# Shaping a minibinder for an Asp23 family protein

The target was an Asp23 family protein from Micrococcus terreus, annotated with a cell envelope-related function. Its site was largely helical, mixing nonpolar side chains with serines and arginines, and extended onto an adjoining loop.

Target sequence: MTVTVDTPPLTSVDISSAWTTRMGRLARSASRAALVLPGVDAAEVQITGSPSAPVLHVDCAVRGADALDRVTERVTLSIVHSLEELIGVGFAERHITVRHVQLAC

Starting binder, 84 residues: SNPNLELQFLFAKKIKESKNGNKDLTEYLVNIETSEGGKPKKEVVRIKGMKKLRRFFRKFVKQFPKERRDKIKDALDAQLEYLQ

Co-folded model of the target and the binder:
Amino acid sequence: MTVTVDTPPLTSVDISSAWTTRMGRLARSASRAALVLPGVDAAEVQITGSPSAPVLHVDCAVRGADALDRVTERVTLSIVHSLEELIGVGFAERHITVRHVQLAC
Amino acid sequence: SNPNLELQFLFAKKIKESKNGNKDLTEYLVNIETSEGGKPKKEVVRIKGMKKLRRFFRKFVKQFPKERRDKIKDALDAQLEYLQ
Repeated sequence: MTVTVDTPPLTSVDISSAWTTRMGRLARSASRAALVLPGVDAAEVQITGSPSAPVLHVDCAVRGADALDRVTERVTLSIVHSLEELIGVGFAERHITVRHVQLAC
Repeated sequence: SNPNLELQFLFAKKIKESKNGNKDLTEYLVNIETSEGGKPKKEVVRIKGMKKLRRFFRKFVKQFPKERRDKIKDALDAQLEYLQ
């Protein structure tokens, strides 16, 4: 039985909710993938925006100065690229922050 | 396990779904990038079936030192969740 025959058609809200849920799962997968990278202490990934113009937010905390460049490169070249392949659309905006955690002397 | 082996990237996707929705006939492509002693290796593995994919992930994790296995397993479990 279709719910929509005698009711208003499904709205963009219904489509957006399904997309938002899927992006949340994908973002969680990406954050855990970033956590696997050597030197990463914390990783947060969010995908916002819309299905046709998604926006990526990445915030990683890394140990060691040499990990800063390596993690930034991996996030930019591997994780972002894989996400765009899975979504099927390029990110309209990319907000990537990789911060270095240093030991105090 | 291999203490010099590092997982740099792993991502899996569906590449062919079965006509009947049978997940044992669905095909997956796993893109793997590892580093051993600083030497990168990129690998693509095709796996037929969700059961075989789960088994592959479980065996794959055992290649890494015990202290890294929990993070790798969590990343793989999140991908399995996304693929369903």

The binder met this site with its first two strands and its second helix. Each mutant was made from the best design so far, called the template, and compared with it. All structures described here, and all gains, losses and neutral effects, were computed rather than measured.

## 1. Binder position 33

The first mutant had leucine in place of Glu33, a second-strand residue that formed a salt bridge with target Arg74. Note that this substitution was expected to weaken the complex greatly.

No reliable bound structure emerged. Leucine cannot pair with a positive charge, so losing the salt bridge was the likely cause. The starting design remained the template.

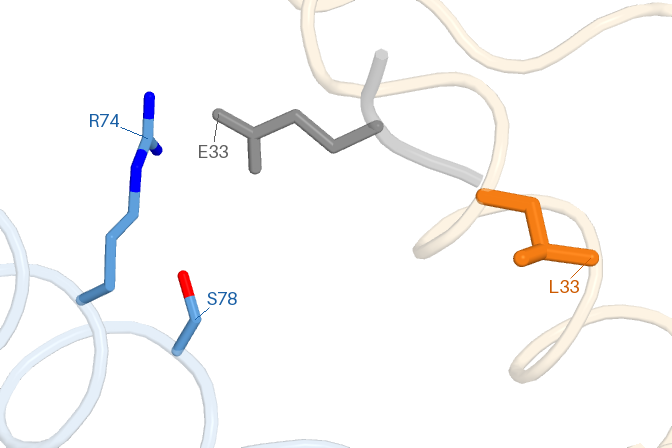
Leucine (orange) in place of binder Glu33 (gray), overlaid on the template's pose, with target Arg74 and Ser78 in blue. In every panel, a dashed line is a polar contact in that particular model; the text counts only contacts that most of the models share.

## 2. Binder positions 7, 8, 11 and 13

The first strand received valine in place of Leu7, arginine in place of Gln8, tyrosine in place of Phe11 and phenylalanine in place of Lys13. Leu7 had touched target Val36, Gln8 had grazed target Leu37, Pro38 and Arg74, Phe11 had rested against target Ser82 and Leu86, and Lys13 had paired with target Glu85. After these substitutions, the binder was predicted to bind far more loosely, and they were dropped.

The mutant could not be placed with confidence. A positive charge near target Arg74 or a hydroxyl near target Leu86 may have been unfavorable, but neither was tested alone.

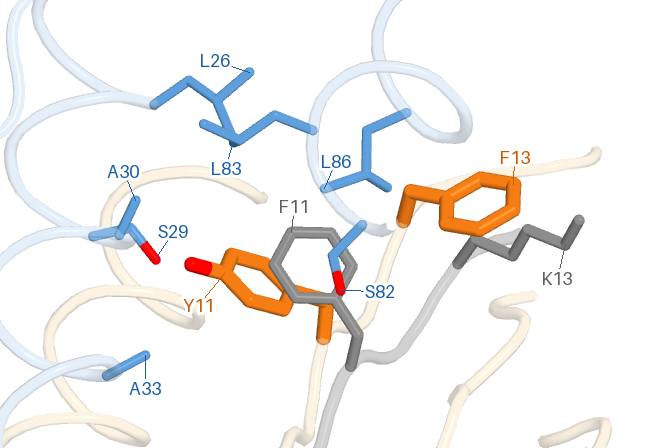
Tyrosine and phenylalanine in place of binder Phe11 and Lys13, with target residues including Ser82 and Leu86.

## 3. Binder positions 9, 33 and 78

This mutant carried leucine in place of Phe9, aspartate in place of Glu33 and glutamate in place of Ala78. Phe9 had covered target Ser78, Ile79 and Ser82, Glu33 had paired with target Arg74, and Ala78, on the second helix, had met target Ser29. With these changes in place, the binder fell far short of the template in predicted binding.

Its bound position was uncertain. Aspartate keeps the charge but shortens its reach, and glutamate needs more room than alanine; either could have contributed.

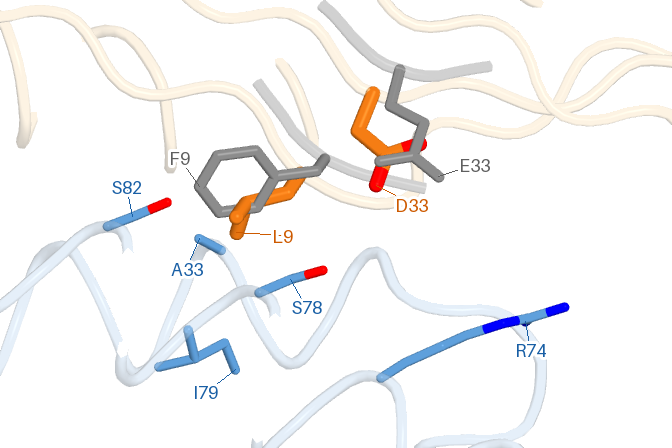
Leucine and aspartate in place of binder Phe9 and Glu33, with target Arg74, Ser78, Ile79 and Ser82.

## 4. Binder position 75

Methionine went in place of Ala75, which lay on the second helix against target Arg32. The predicted consequence was greatly strengthened binding, and this mutant became the template.

Met75 kept that contact and also reached target Ala33 and Val36, while binder Tyr82 gained contact with target Ser29. The long, flexible side chain probably covered nonpolar surface that alanine's methyl group could not reach. Because the substitution came alone, the gain could be assigned to it.

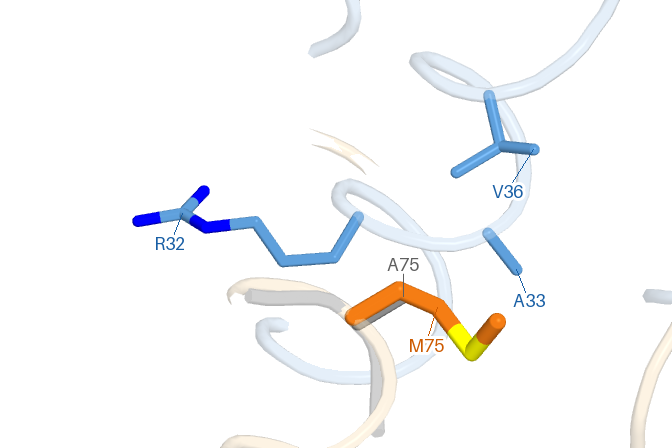
Methionine in place of binder Ala75, with target Arg32, Ala33 and Val36.

## 5. Binder positions 8, 9 and 40

Here tyrosine stood in place of Gln8, alanine in place of Phe9 and isoleucine in place of Pro40. Gln8 had brushed target Leu37, Pro38 and Arg74, Phe9 had covered target Ser78, Ile79 and Ser82, and Pro40, on the third strand, had no lasting contact. Note that the combination was expected to strengthen the complex, so all three were carried forward.

Tyr8 lay against target Arg74, which Ile40 just reached, and Ala9 retained only target Ser78. Binder Phe11 gained target Ala30, Ala33 and Ile79, although Lys13 lost its salt bridge to target Glu85 and Glu81 lost contact with target Arg25. Shrinking position 9 may have let Phe11 settle deeper, and aromatic rings often sit well against arginine, but the contributions could not be separated.

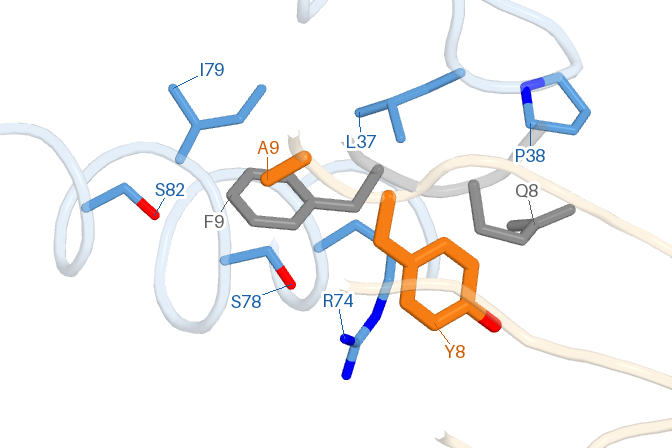
Alanine and tyrosine in place of binder Phe9 and Gln8, with target residues including Arg74, Ser78 and Ile79.

## 6. Binder position 33

Proline went in place of Glu33, which now made both the salt bridge to target Arg74 and a hydrogen bond to target Ser78. After this substitution, the binder was modelled as binding much more loosely, and glutamate was retained.

Pro33 made no persistent contact. Binder Tyr8 gained target Leu37 and Pro38, and Ala9 a backbone hydrogen bond to target Ser78, apparently without compensating. As with leucine, the missing carboxylate was the likely problem; proline may also have disturbed the strand.

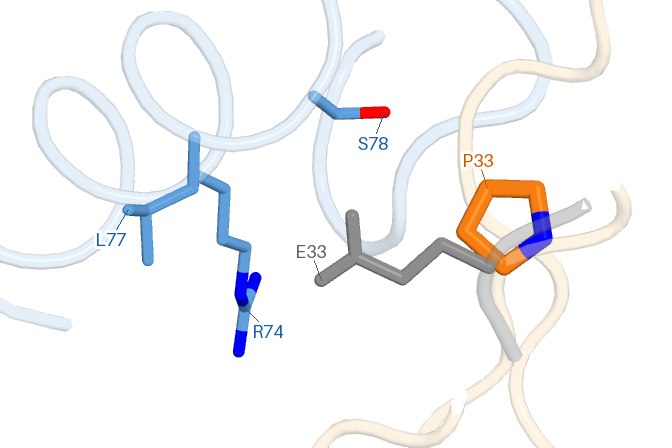
Proline in place of binder Glu33, with target Arg74, Leu77 and Ser78.

## 7. Binder positions 72, 75, 79 and 82

The second helix received serine in place of Ile72, aspartate in place of Met75, arginine in place of Gln79 and glutamate in place of Tyr82. Ile72 had touched target Val36, Met75 had spanned target Arg32, Ala33 and Val36, Gln79 had hydrogen-bonded to target Ser29, and Tyr82 had lain against target Arg22, Arg25 and Leu26. With these in place, the binder was predicted to underperform the template by a wide margin.

No dependable complex was obtained. Despite the nearby target arginines, acidic groups probably could not make up for so much lost nonpolar surface.

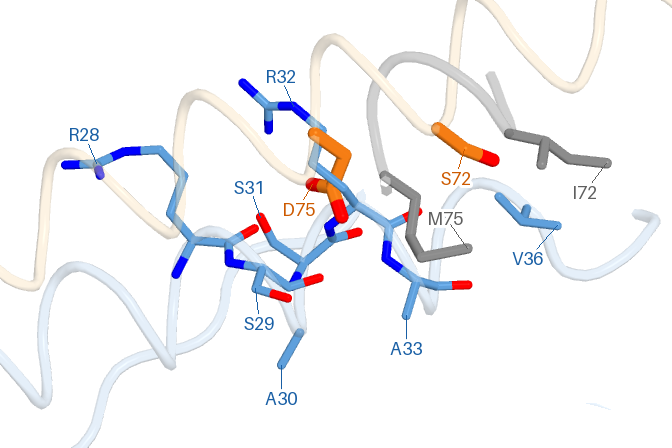
Serine and aspartate in place of binder Ile72 and Met75, overlaid on the template's pose, with target residues including Arg32, Ala33 and Val36.

## 8. Binder position 66

Glutamate went in place of Lys66, a second-helix residue without a regular partner on the target. The computed consequence was roughly preserved binding, and the template stayed unchanged.

Glu66 found no partner either, which probably explained why reversing the charge mattered so little.

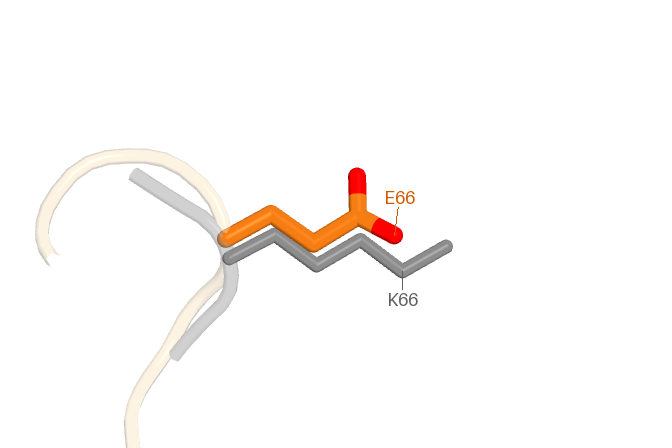
Glutamate in place of binder Lys66, with no target residue near enough to show.

## 9. Binder positions 11, 72 and 74

This mutant had leucine in place of both Phe11 and Ile72, and proline in place of Asp74. Phe11 had nestled among target Ala30, Ala33, Ile79, Ser82, Leu83 and Leu86, Ile72 had met target Val36, and Asp74 had grazed target Arg32. Note that the set was expected to weaken the complex severely, and it was discarded.

The new contacts could not be established. Leucine may have underfilled the phenylalanine's pocket, or proline, lacking a backbone amide hydrogen, may have disrupted the helix.

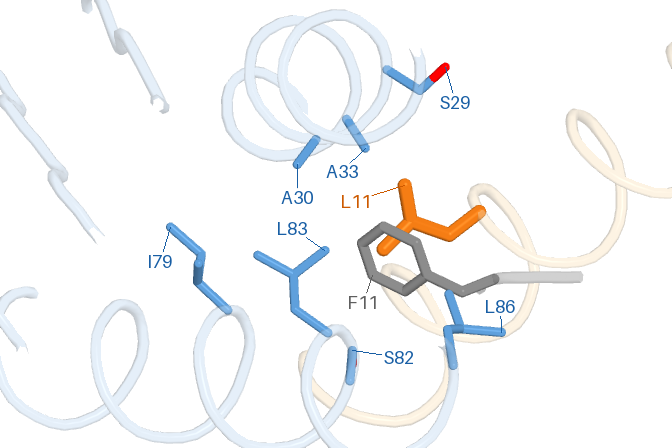
Leucine in place of binder Phe11, with target residues including Ala30, Ala33, Ile79 and Leu86.

## 10. Binder positions 8, 40 and 75

Three starting residues returned: glutamine in place of Tyr8, proline in place of Ile40 and alanine in place of Met75. Tyr8 and, marginally, Ile40 had touched target Arg74, while Met75 had covered target Arg32, Ala33 and Val36. After these reversions, the binder was expected to bind far more loosely, so the template stood.

No convincing bound arrangement remained. Only Ala9 now differed from the start, suggesting that it could not sustain the template's interface by itself.

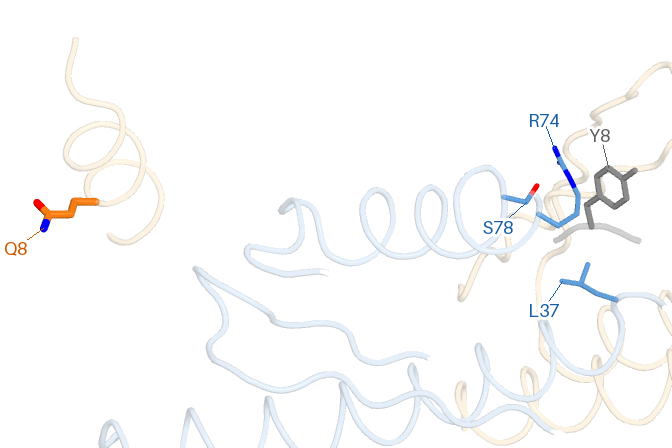
Glutamine in place of binder Tyr8, overlaid on the template's pose, with target Leu37, Arg74 and Ser78.

## 11. Binder position 72

Glutamate went in place of Ile72, which rested against target Val36. With glutamate there, the binder trailed far behind the template in predicted binding.

Its placement was unresolved. Valine offers a carboxylate nothing in exchange for shedding water, so this position probably needed a nonpolar side chain.

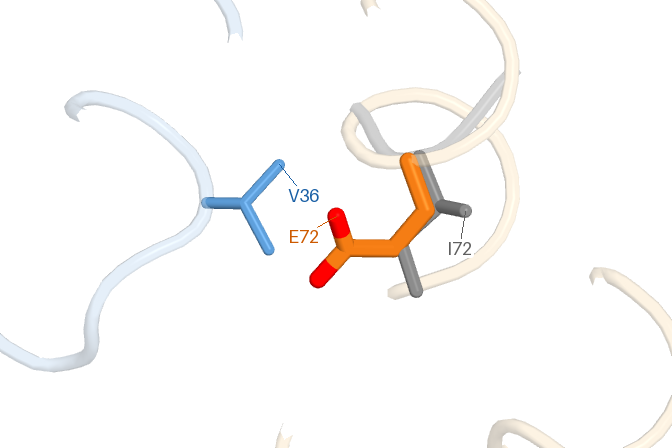
Glutamate in place of binder Ile72, overlaid on the template's pose, with target Val36.

## 12. Binder positions 6, 8, 13 and 78

The substitutions were tyrosine in place of Glu6, glutamate in place of Tyr8, valine in place of Lys13 and glutamine in place of Ala78. The old residues had touched target Pro38, Arg74, Leu86 and Ser29, respectively. The predicted consequence was greatly weakened binding, and the mutant was set aside.

Without a trustworthy complex, the cause stayed open. Losing the Tyr8 ring and crowding target Ser29 were both plausible.

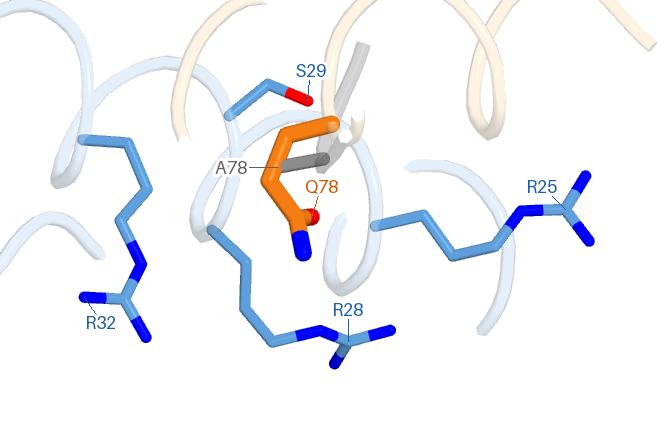
Glutamine in place of binder Ala78, with target Arg25, Arg28, Ser29 and Arg32.

## 13. Binder positions 3, 8, 75 and 82

Serine went in place of Pro3, asparagine in place of Tyr8, tyrosine in place of Met75 and phenylalanine in place of Tyr82. Pro3, in a loop, had no stable contact. Tyr8 had met target Arg74, Met75 the patch around target Ala33, and Tyr82 target Arg22, Arg25 and Leu26. Note that this set was expected to weaken the complex sharply, and it was not kept.

No clear binding mode emerged. A rigid ring at position 75 might have fitted less readily than methionine, though the lost Tyr8 ring or Tyr82 hydroxyl could also have mattered.

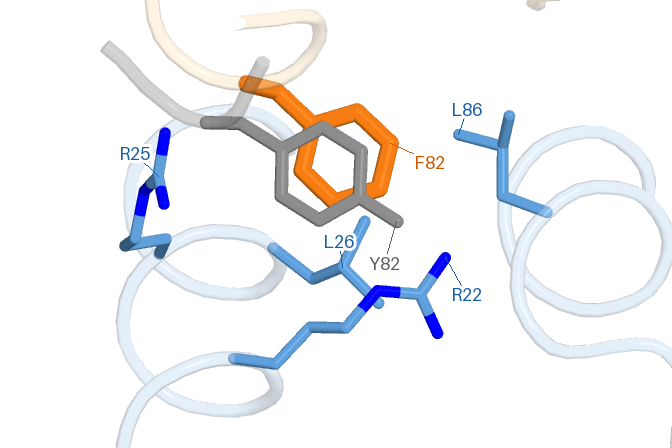
Phenylalanine in place of binder Tyr82, with target Arg22, Arg25, Leu26 and Leu86.

## 14. Binder positions 6, 12 and 71

This mutant carried arginine in place of Glu6, aspartate in place of Ala12 and tyrosine in place of Lys71. Glu6 had lain against target Pro38, Ala12 had skimmed target Leu86, and Lys71 had just reached target Leu35, Val36 and Val40. After these substitutions, predicted binding was much looser, and the template was retained.

The complex could not be modelled reliably. A charge beside nonpolar target Leu86 was one possible cause, and bulk at position 71 another.

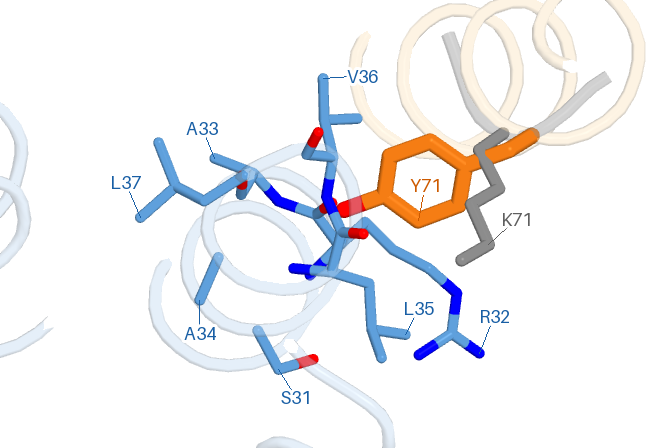
Tyrosine in place of binder Lys71, overlaid on the template's pose, with target residues including Leu35 and Val36.

## 15. Binder positions 6, 7 and 74

Tryptophan went in place of Glu6, phenylalanine in place of Leu7 and leucine in place of Asp74. The old residues had touched target Pro38, Val36 and, lightly, Arg32, respectively. With these in place, the binder was computed to perform far below the template.

Both rings kept their positions' partners, Leu74 made a backbone hydrogen bond to target Arg32, and Tyr8 gained target Leu37. However, binder Ala9 lost target Ser78 and Phe11 lost target Ala33. The larger side chains may have shifted the first strand out of its close fit.

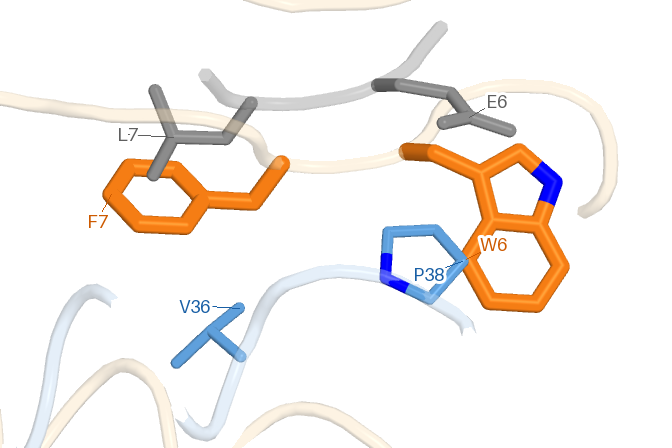
Phenylalanine and tryptophan in place of binder Leu7 and Glu6, with target Val36 and Pro38.

## 16. Binder positions 8, 74 and 82

Here methionine stood in place of Tyr8, arginine in place of Asp74 and histidine in place of Tyr82. Tyr8 had met target Arg74, Asp74 had brushed target Arg32, and Tyr82 had covered target Arg22, Arg25 and Leu26. The modelled consequence was much weaker binding, and none was adopted.

The bound geometry was uncertain. Removing both tyrosines may have cost packing, and the new arginine may have repelled target Arg32.

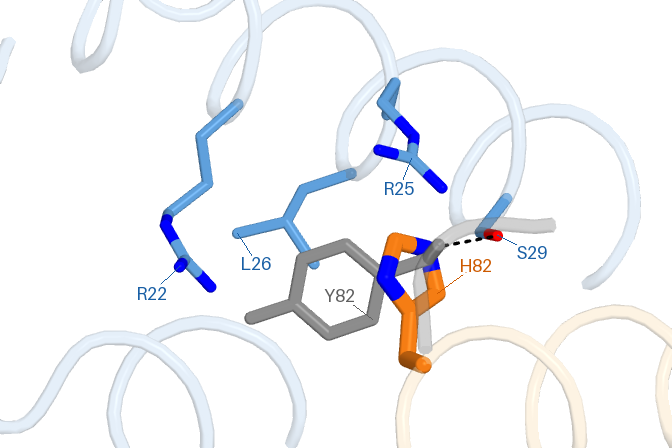
Histidine in place of binder Tyr82, with target Arg22, Arg25, Leu26 and Ser29.

## 17. Binder positions 6, 37, 66 and 71

This mutant had tyrosine in place of Glu6, asparagine in place of Gly37, glutamate in place of Lys66 and arginine in place of Lys71. Glu6 had touched target Pro38, and Lys71 had grazed target Leu35, Val36 and Val40; neither Lys66 nor the loop residue Gly37 had a lasting contact. Note that the combination was expected to strengthen the complex, and it became the template.

Arg71 lay against target Leu35 and hydrogen-bonded to the backbone of target Leu35 and Val40. Tyr6 rested on target Pro38, while Asn37 and Glu66 had no consistent partners. Arginine's several hydrogen-bond donors and tyrosine's ring against proline were both plausible contributors, though neither was isolated.

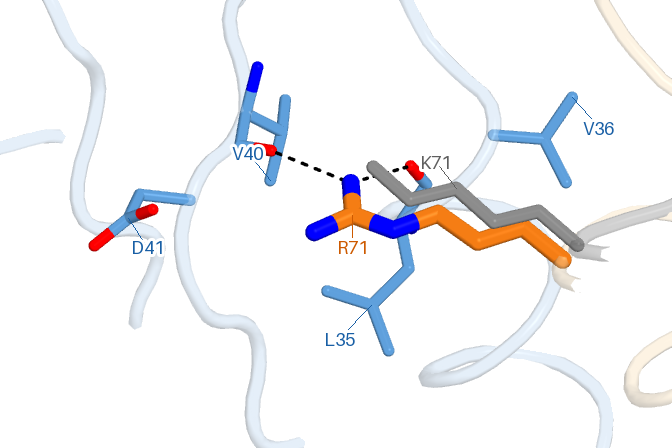
Arginine in place of binder Lys71, with target Leu35, Val36, Val40 and Asp41.

## 18. Binder position 12

Isoleucine went in place of Ala12, a first-strand residue that only skimmed target Leu86. After this substitution, the binder was predicted to bind more loosely, so alanine stayed.

Ile12 made the same marginal contact, while neighboring Phe11 lost target Ala30 and Ala33. The branched side chain may have nudged the strand and partly unseated that ring.

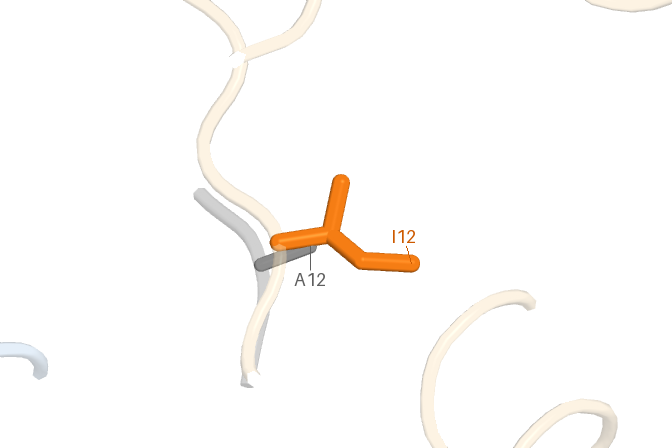
Isoleucine in place of binder Ala12, with no target residue near enough to show.

## The best design and what the target favored

Mutant 17 was the best overall, with a confidently modelled interface and far better predicted binding than the start. It carried Tyr6, Tyr8, Ala9, Asn37, Ile40, Glu66, Arg71 and Met75.

Final sequence: SNPNLYLYALFAKKIKESKNGNKDLTEYLVNIETSENGKIKKEVVRIKGMKKLRRFFRKFVKQFPEERRDRIKDMLDAQLEYLQ

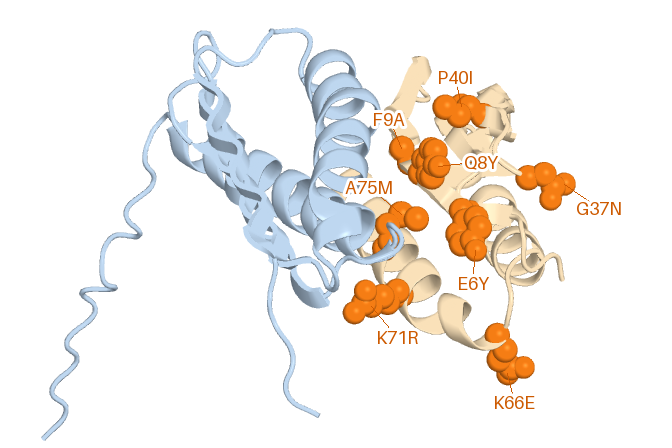
The final complex, with the target pale blue, the binder pale orange and side chains that differ from the start as orange spheres.

On the binder's strands, the predictions favored phenylalanine at 11 in the largely nonpolar pocket between the target's helices, with small residues at 9 and 12. They also favored glutamate at 33 to engage target Arg74 and Ser78. Tyrosines at 6 and 8 and leucine at 7 completed this face, though their support came only from combined substitutions.

On the second helix, they favored nonpolar side chains around target Ala33 and Val36, namely isoleucine at 72 and methionine at 75. With less direct evidence, they favored arginine at 71 for the target's backbone, alanine at 78 and glutamine at 79 beside target Ser29, and tyrosine at 82, which hydrogen-bonded to target Arg22.

The predictions argued most clearly against removing the carboxylate at 33, placing one at 72 or adding branched bulk at 12. More tentatively, they disfavored proline within the helix and enlarging positions 6 and 7 together.